# Tuning a minibinder against isopentenyl-diphosphate Delta-isomerase

The target was isopentenyl-diphosphate Delta-isomerase, an enzyme of isoprenoid biosynthesis. The site combined an exposed β-strand edge with a neighboring helical surface, and the binder was a 64-residue miniprotein.

Target sequence: MKKKSDLLILVDEKDNILGYETKEKCHEGSGLLHRAFSIFIFNDKDELFIQKRSKAKLLWPRYWSNTCCSHPRIGESYIHGANRRLVEECGFETELKYLSKFHYSADYYSHGSENEICTIFSGKYNGDVQINPLEMEDFKWINLGVLHDQVKSSPGIFTPWFKLELNILNNL

Starting binder: MSKLEKLIEELKELVEKNPDIKIKLSNDGDDRSISIHIPGGIDDSAAVSYQKVAAKIFKEMKKQ

Folding the sequences together gives this model.
């Protein structure tokens, strides 16, 4: 019997709830459209916390990406899921502000895909972090200008949604 | 040609150069959205180009 915590929230393109499905099924093939969130944490130097995804991740392992991204559980709002996962992956809490919402899908070779209505949050934090090594294998605080240059020169080391999200943030 | 017409032509050129990336623009009154599908094994930098042009299209449509 599947636990509720293992199910993702399926939606239509207008973010209306259609049902629930396992994480595995949602990411098989071309992917089932489900809710997700992405978090962008900045420090007082306006540097972005970016993560290098763990080698244990099935999709885009060892790619650089935004601070934290994951999925709300059944009964969680976007913000409640985001607050929970920020603590679980990065070891801290901070106030999160809604920035935007977008739909994308992307295939990772023959291993699966993401197909998401993704809500983007931002926050500020200047303290110590305690990363979860099952989720990320490295992190850094990076100047946005330097990041922009790295995305242009080495786009293949960054996740596809991170690049789309950076463009969204630049146009806010 | 108007600004909007020029932007639509730019989007058409991107589609022709990158036929495997699929994009859907939806304009339901005030509900505007962009959906982008990036197939595996291709350069996804073109997806950012689609997003940039689509954002400019929506911005220009607000002025009109």
């Amino acid at each position: 019997m599947k636990k509720k915590s293992d199910l993702l929230i399926l939606v239509d393109e207008k973010d209306n709830i259609l049902g629930y499905e396992t994480k595995e099924k949602c990411h098989e093939g071309s992917g089932l459209l489900h809710r997700a969130f992405s978090i962008f944490i900045f420090n007082d130097k306006d540097e972005l916390f970016i993560q290098k995804r763990s080698k244990a991740k099935l999709l885009w392992p060892r790619y650089w990406s935004n601070t934290c991204c994951s999925h709300p559980r059944i009964g969680e709002s976007y913000i409640h899921g985001a607050n929970r996962r920020l603590v679980e992956e990065c070891g801290f809490e901070t106030e999160l502000k809604y920035l935007s919402k977008f739909h994308y899908s992307a295939d990772y070779y023959s291993h699966g895909s993401e197909n998401e209505i993704c809500t983007i949050f931002s926050g500020k934090y200047n303290g110590d972090v305690q990363i979860n090594p099952l989720e990320m294998e490295d992190f850094k605080w990076i100047n946005l200008g330097v990041l922009h240059d790295q995305v242009k020169s080495s786009p293949g080391i960054f996740t596809p949604w991170f690049k789309l999200e950076l463009n969204i943030l630049n146009n806010l | 040609m108007s600004k909007l017409e020029k932007l639509i032509e730019e989007l058409k050129e991107l589609v022709e150069k990158n036929p495997d990336i699929k994009i859907k623009l939806s304009n339901d009154g005030d509900d505007r959205s962009i959906s982008i599908h990036i197939p595996g094994g291709i350069d996804d930098s073109a997806a950012v180009s689609y997003q940039k042009v689509a954002a400019k299209i929506f911005k220009e449509m607000k002025k009109q």

All structures and binding changes here were computed, and none was confirmed by experiment.

Initially, the binder's second strand paired with the target's strand, with backbone hydrogen bonds from Ile36 and Ile38 to target Ser105 and from Ile38 to target Asp107. Its second helix lay against target Pro160, Lys163, Leu164 and Asn167. Binder Lys24 formed a salt bridge with target Glu13, as did binder Asp28 and Asp31 with target Lys14. Each round modified the parent, meaning the best design up to that point.

## Round 1: Y50P

Y50P was predicted to underperform the parent. Binder Tyr50, in the second helix, had no stable contact with the target, yet the variant could not be placed reliably. Proline lacks the amide hydrogen that a helix needs, so it probably distorted an element carrying several interface residues.

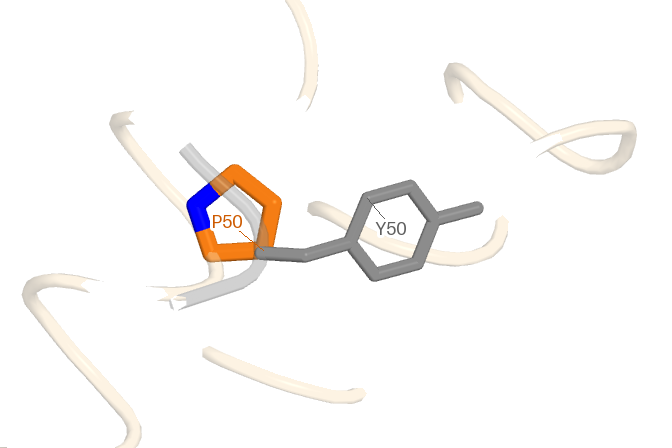
Y50P, with the old side chain in gray and the new in orange; target residues, blue in other close-ups, are too distant to appear. Dashes in these pictures mark polar contacts in a single prediction; the text goes by what most predictions agree on, which may be fewer bonds.

## Round 2: A47M+V48I

A47M+V48I was detrimental to modelled binding. In the parent's second helix, Ala47 grazed target Leu164, and Val48 rested against target Lys163 and Asn167. The variant had no dependable binding geometry. Extra bulk may have crowded the helix against the target, though neither substitution could be blamed individually.

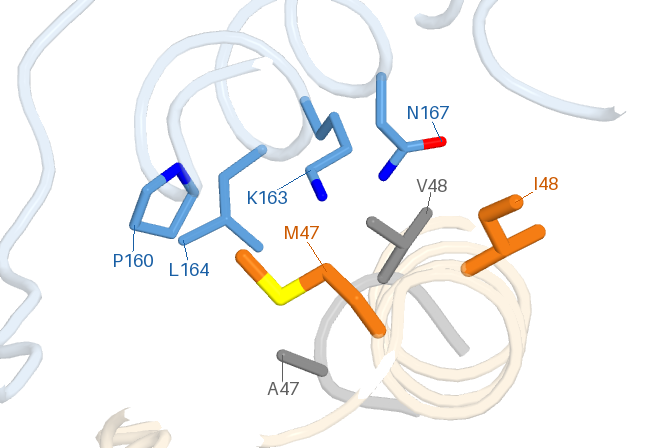
A47M+V48I overlaid on the parent's pose, with target Pro160, Lys163, Leu164 and Asn167.

## Round 3: Q51Y+K52E

Under Q51Y+K52E, predicted affinity went up. Binder Gln51, in the second helix, had packed against target Leu164 and Asn167, hydrogen bonding to both (to the leucine through its backbone). Tyr51 gave up those bonds and lay against target Phe102, Leu164 and Ile168, a hydrophobic patch that plausibly suited a ring better than an amide.

Binder Glu52 touched target Asn167 as the lysine had, and binder Ile36 gained packing against target Tyr104. Both substitutions were carried forward.

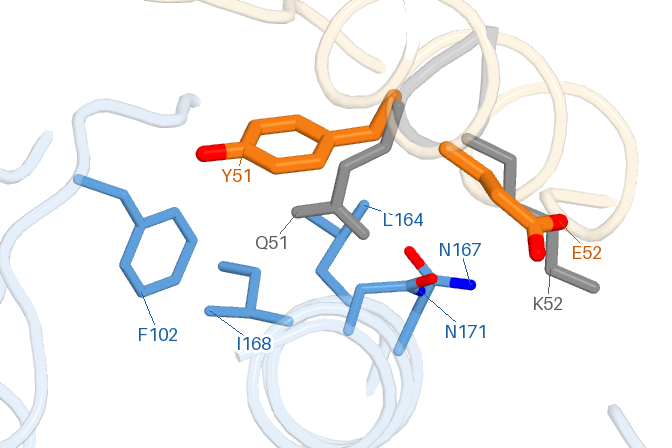
Q51Y+K52E with target Phe102, Leu164, Asn167, Ile168 and Asn171.

## Round 4: I36V+G40K

The I36V+G40K variant had far lower computed affinity than the parent. Binder Ile36 had both paired with target Ser105 and packed against target Tyr104 and Leu164, while loop residue Gly40 skimmed target Asp107 and Tyr109. No convincing complex emerged for the variant. Valine may have left a gap, or lysine may have fitted the loop poorly.

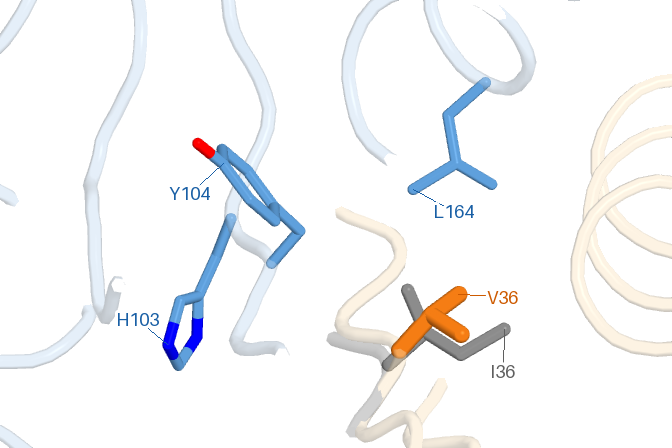
I36V with target His103, Tyr104 and Leu164.

## Round 5: D31E

With D31E, the binder was expected to bind about as well as before. Asp31, on the second strand, no longer held its initial salt bridge in this parent, and Glu31 only brushed target Lys14. A longer acid apparently added little here, so Asp31 stayed.

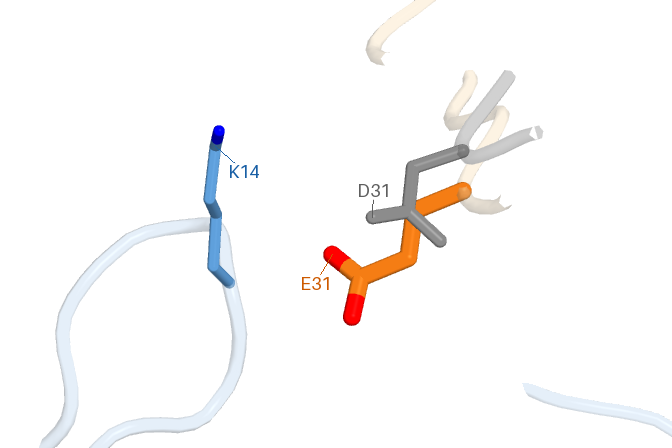
D31E with target Lys14.

## Round 6: Y51Q

Y51Q was unfavorable for predicted binding. It removed the binder's ring from target Phe102, Leu164 and Ile168, and the placement of the binder became uncertain. Because Glu52 remained, this reversion isolated position 51 and supported the tyrosine as a contributor to the gain in round 3.

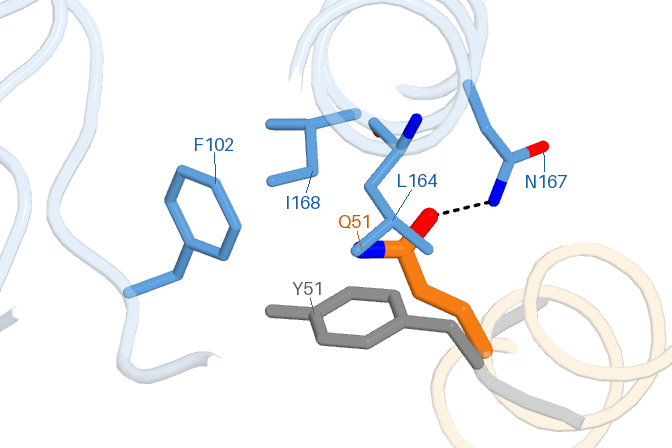
Y51Q with target Phe102, Leu164, Asn167 and Ile168.

## Round 7: I34S+S45L

I34S+S45L was predicted to underperform the parent by a wide margin. Binder Ile34, on the second strand, had only a glancing contact with target His103, as did helical Ser45 with target Pro155. Such light contacts did not explain why the variant lacked a credible docked structure. One possibility is that the binder's own fold needed the hydrophobic isoleucine.

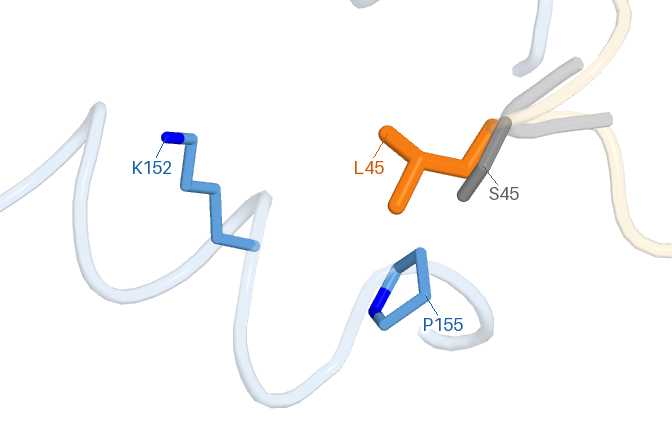
S45L with target Lys152 and Pro155.

## Round 8: S35R+I38V

For modelled binding, S35R+I38V was strongly detrimental. Both positions lay on the pairing strand, where Ser35 had hydrogen bonded to and packed against target His103. Ile38 had joined the backbone of target Ser105 and Asp107 while resting on Ala106. The variant could not be positioned with confidence, perhaps because arginine crowded the histidine or valine supplied too little packing.

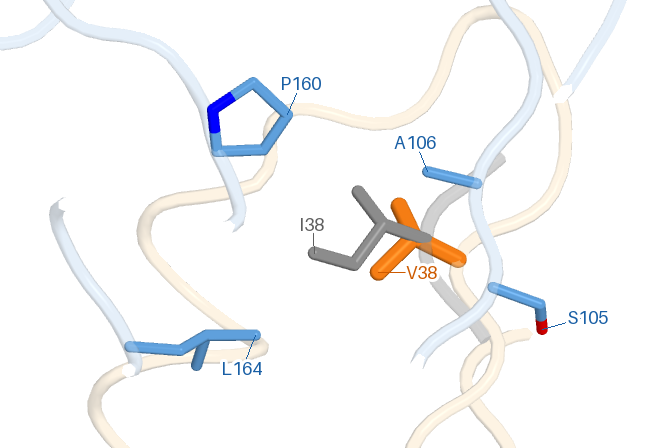
I38V with target Ser105, Ala106, Pro160 and Leu164.

## Round 9: I8L+V53T

Computed affinity rose under I8L+V53T. Neither position 8 in the first helix nor position 53 in the second made a lasting target contact, before or after. Elsewhere, binder Glu52 gained hydrogen bonds to target Asn167 and Asn171. The pair may have adjusted how the second helix sat within the binder, an indirect effect that could not be assigned to either one. Both entered the parent.

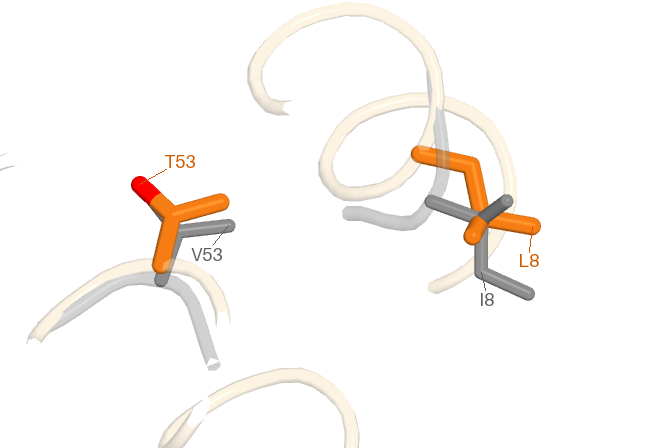
I8L+V53T, with no target residue near enough to draw.

## Round 10: S35P+A47T

Predicted affinity was much lower for S35P+A47T than for the parent. Binder Ser35 had bonded to target His103, and Ala47 had lightly touched target Leu164; the variant gave no trustworthy arrangement. Proline removes the serine hydroxyl and tends to disrupt strands, while β-branched threonine suits helices less well than alanine. Either could have contributed.

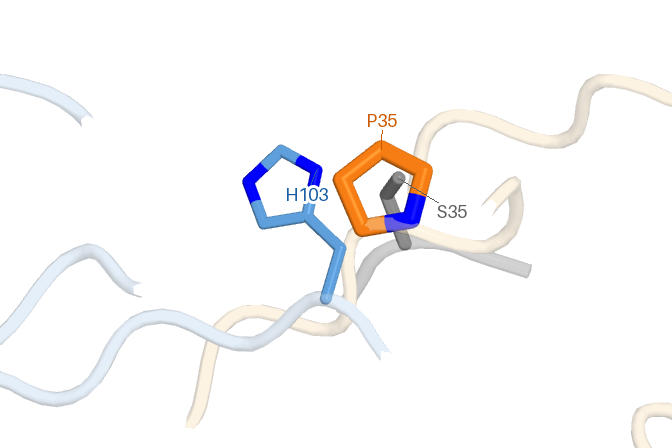
S35P with target His103.

## Round 11: I38G+Y51V

I38G+Y51V was expected to make the binder bind far worse. It stripped away the strand side chain resting on target Ala106 and shortened the helix side chain covering target Phe102, Leu164 and Ile168. No well-defined complex remained, consistent with losing hydrophobic packing from both elements at once.

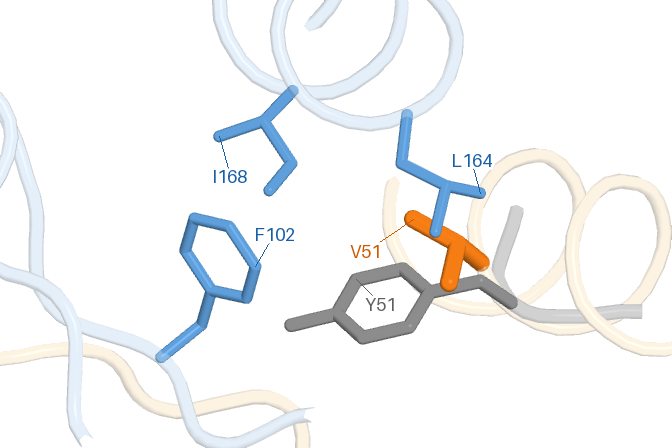
Y51V with target Phe102, Leu164 and Ile168.

## Round 12: S35L+I38W

S35L+I38W was highly unfavorable for computed binding. Leucine could not reproduce the hydroxyl that binder Ser35 offered target His103, and tryptophan was much bulkier than the isoleucine against target Ala106. The variant's binding mode was unresolved, so crowding along the paired strands was only a plausible explanation.

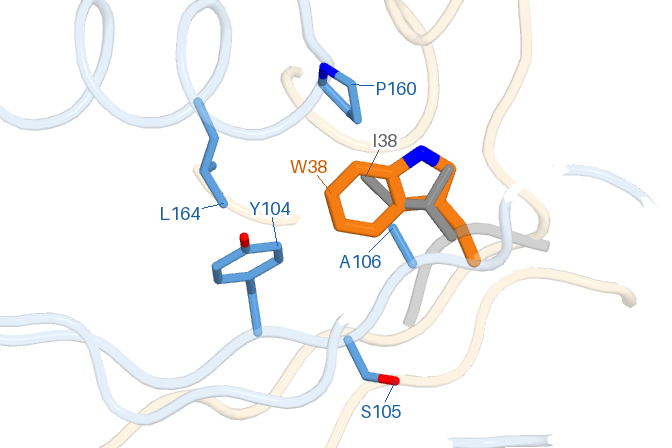
I38W with target Tyr104, Ser105, Ala106, Pro160 and Leu164.

## Round 13: D28E+I34V

D28E+I34V fell far short of the parent in predicted binding. On the binder's first strand, Glu28 kept the salt bridge to target Lys14, and on the second, Val34 grazed target His103 just as Ile34 had. The contacts did not explain the loss. This was another large drop involving Ile34, but again with a partner substitution.

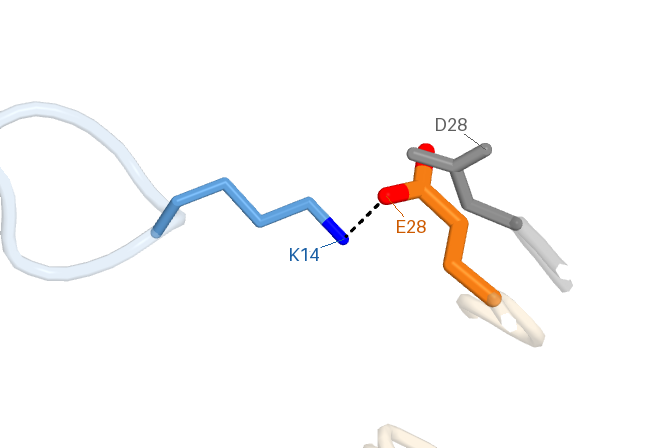
D28E with target Lys14.

## Round 14: V48L

V48L was beneficial for modelled binding. Binder Val48 had sat against target Lys163, Leu164 and Asn167, whereas Leu48 met target Pro155, and the binder shifted on the target. Binder Asp44 also moved onto Pro155, giving up target Pro160 and its salt bridge with target Lys163. Binder Tyr51 gained target Lys163 and binder Ala55 gained target Asn167, while binder Ile36 lost its packing against target Tyr104.

Leucine reaches farther than valine and is more comfortable in a helix, which may have allowed a better overall fit even at the cost of a salt bridge. This variant became the parent.

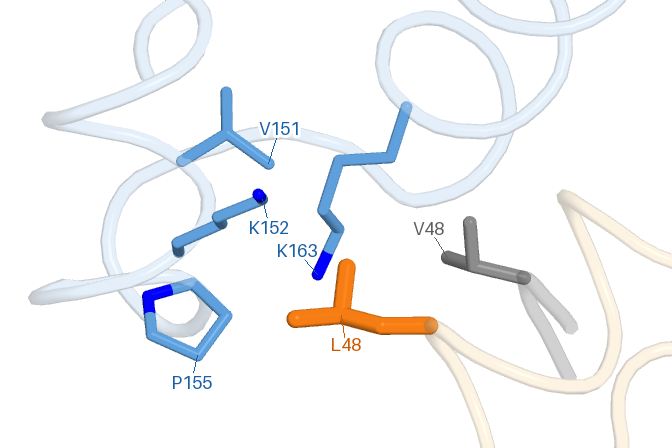
V48L, with the earlier binder overlaid on the new pose, beside target Val151, Lys152, Pro155 and Lys163.

## Round 15: Y51M+F58L

Under Y51M+F58L, predicted affinity went down. In the shifted parent, binder Tyr51 lay against target Pro160, Lys163 and Leu164, and Phe58, farther along the helix, covered target Phe102 and Ile168. Met51 and Leu58 kept those same partners. The aromatic rings probably filled the space better, although their separate contributions were not resolved.

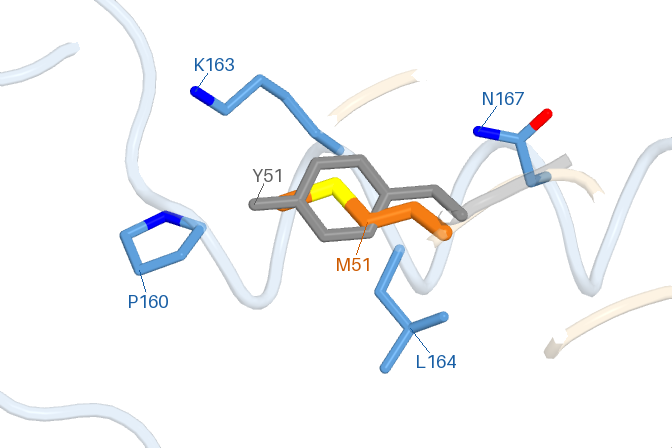
Y51M with target Pro160, Lys163, Leu164 and Asn167.

## Round 16: H37R

H37R was predicted to make the binder bind worse. On the pairing strand, His37 had hydrogen bonded to target Ser105, and Arg37 instead formed a salt bridge with target Asp107. That charge pair may not have repaid the lost bond and the cost of ordering a long, flexible side chain.

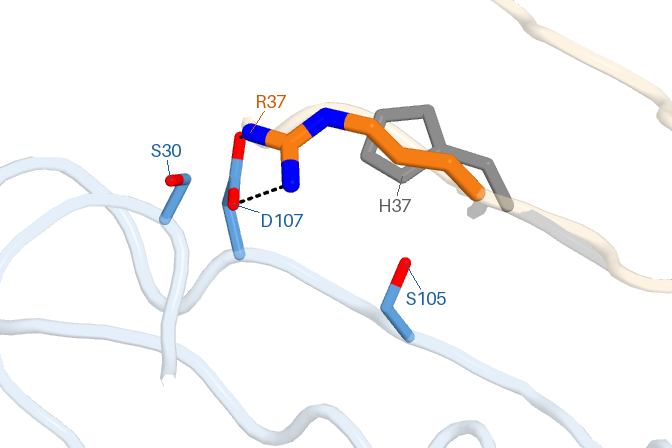
H37R with target Ser30, Ser105 and Asp107.

## Round 17: Y51Q

On this parent, Y51Q was strongly unfavorable for computed binding. Without the binder's ring against target Pro160, Lys163 and Leu164, no reliable complex was obtained. As in round 6, glutamine seemed a poor substitute for a broad packing surface, even though the tyrosine's neighbors had changed.

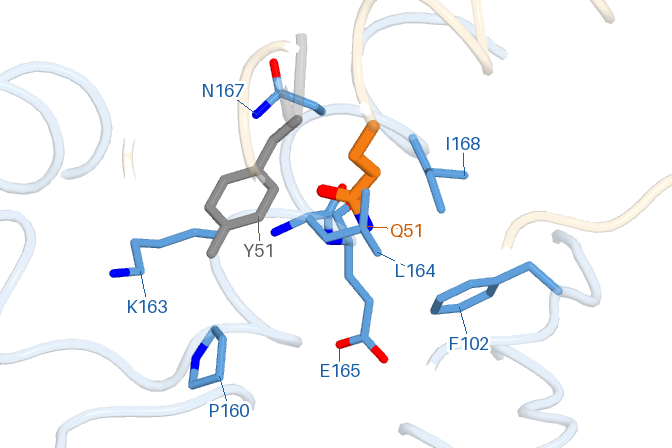
Y51Q overlaid on the parent's pose, with target residues including Phe102, Pro160, Lys163 and Leu164.

## Round 18: I38G

I38G was predicted to underperform the parent severely. Binder Ile38 had paired with target Ser105 and packed against target Ala106 and Pro160; with glycine, the binder found no clear seat. Glycine can still make backbone hydrogen bonds, so this single substitution suggested that the side chain mattered, through packing, stiffening the strand, or both.

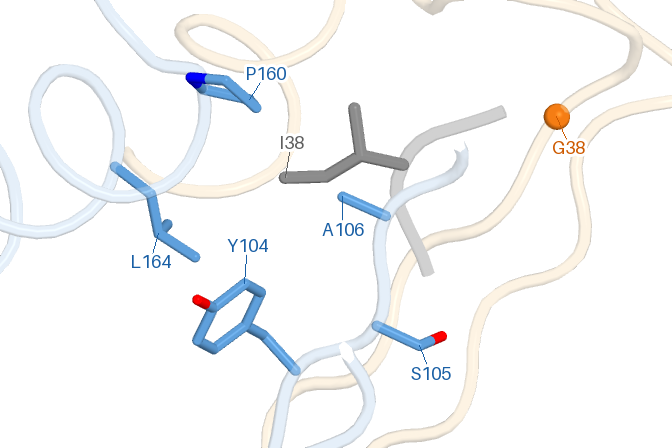
I38G overlaid on the parent's pose, with target Tyr104, Ser105, Ala106, Pro160 and Leu164.

## Round 19: G40A

G40A was beneficial for predicted binding. In the loop after the pairing strand, Gly40 had made only faint contact with target Asp107, while Ala40 packed against both Asp107 and Tyr109. The methyl group probably filled a small space and may also have steadied the loop. The substitution was kept.

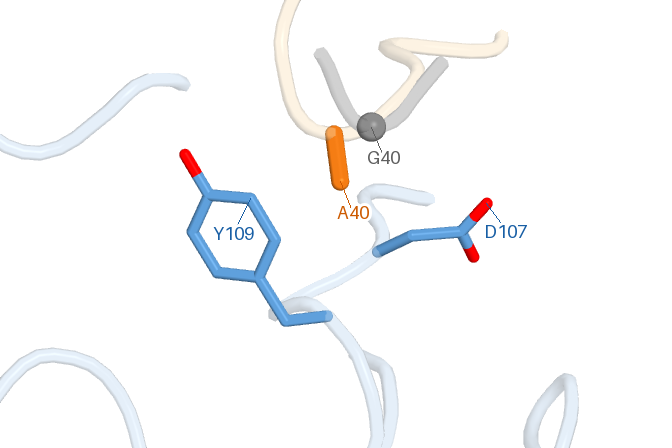
G40A with target Asp107 and Tyr109.

## The resulting design

The best design carried I8L+G40A+V48L+Q51Y+K52E+V53T. It was predicted to bind far better than the starting binder, with a confidently modelled interface.

Final binder: MSKLEKLLEELKELVEKNPDIKIKLSNDGDDRSISIHIPAGIDDSAALSYYETAAKIFKEMKKQ

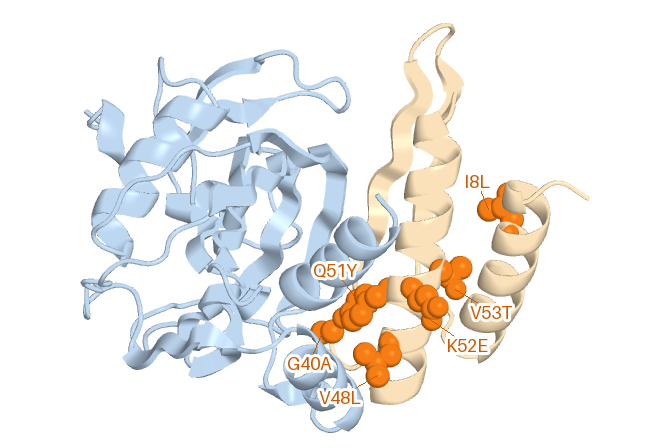
The whole final complex, with the target in pale blue, the binder in pale orange and side chains that differ from the start as orange spheres.

## What this target wants from a binder

The predictions favored an intact strand paired with target His103, Ser105 and Asp107. Binder Ile36 and Ile38 supplied those backbone bonds, and their branched hydrophobic side chains together covered target Ala106, Pro160 and Leu164. Beside them, the favored residues were a small polar Ser35 facing target His103, a hydrogen-bonding His37 and a compact Ala40 against target Asp107 and Tyr109. The evidence for positions 35 and 36 came only from paired substitutions.

On the second helix, the predictions favored leucine at 48 against target Pro155 and tyrosine at 51 against target Lys163 and Leu164. Aromatic Phe58 covered target Phe102 and Ile168, though it was never tested alone. Binder Lys24 and Asp28 supplied complementary charges for target Glu13 and Lys14.

The models argued against proline within the contacting helix, glycine at 38, glutamine at 51 and arginine at 37. Every pair that altered Ile34 or Ser35 also fared poorly. Overall, predicted affinity tended to benefit from well-fitted packing beside a preserved strand pairing, while an added salt bridge was no guarantee of improvement.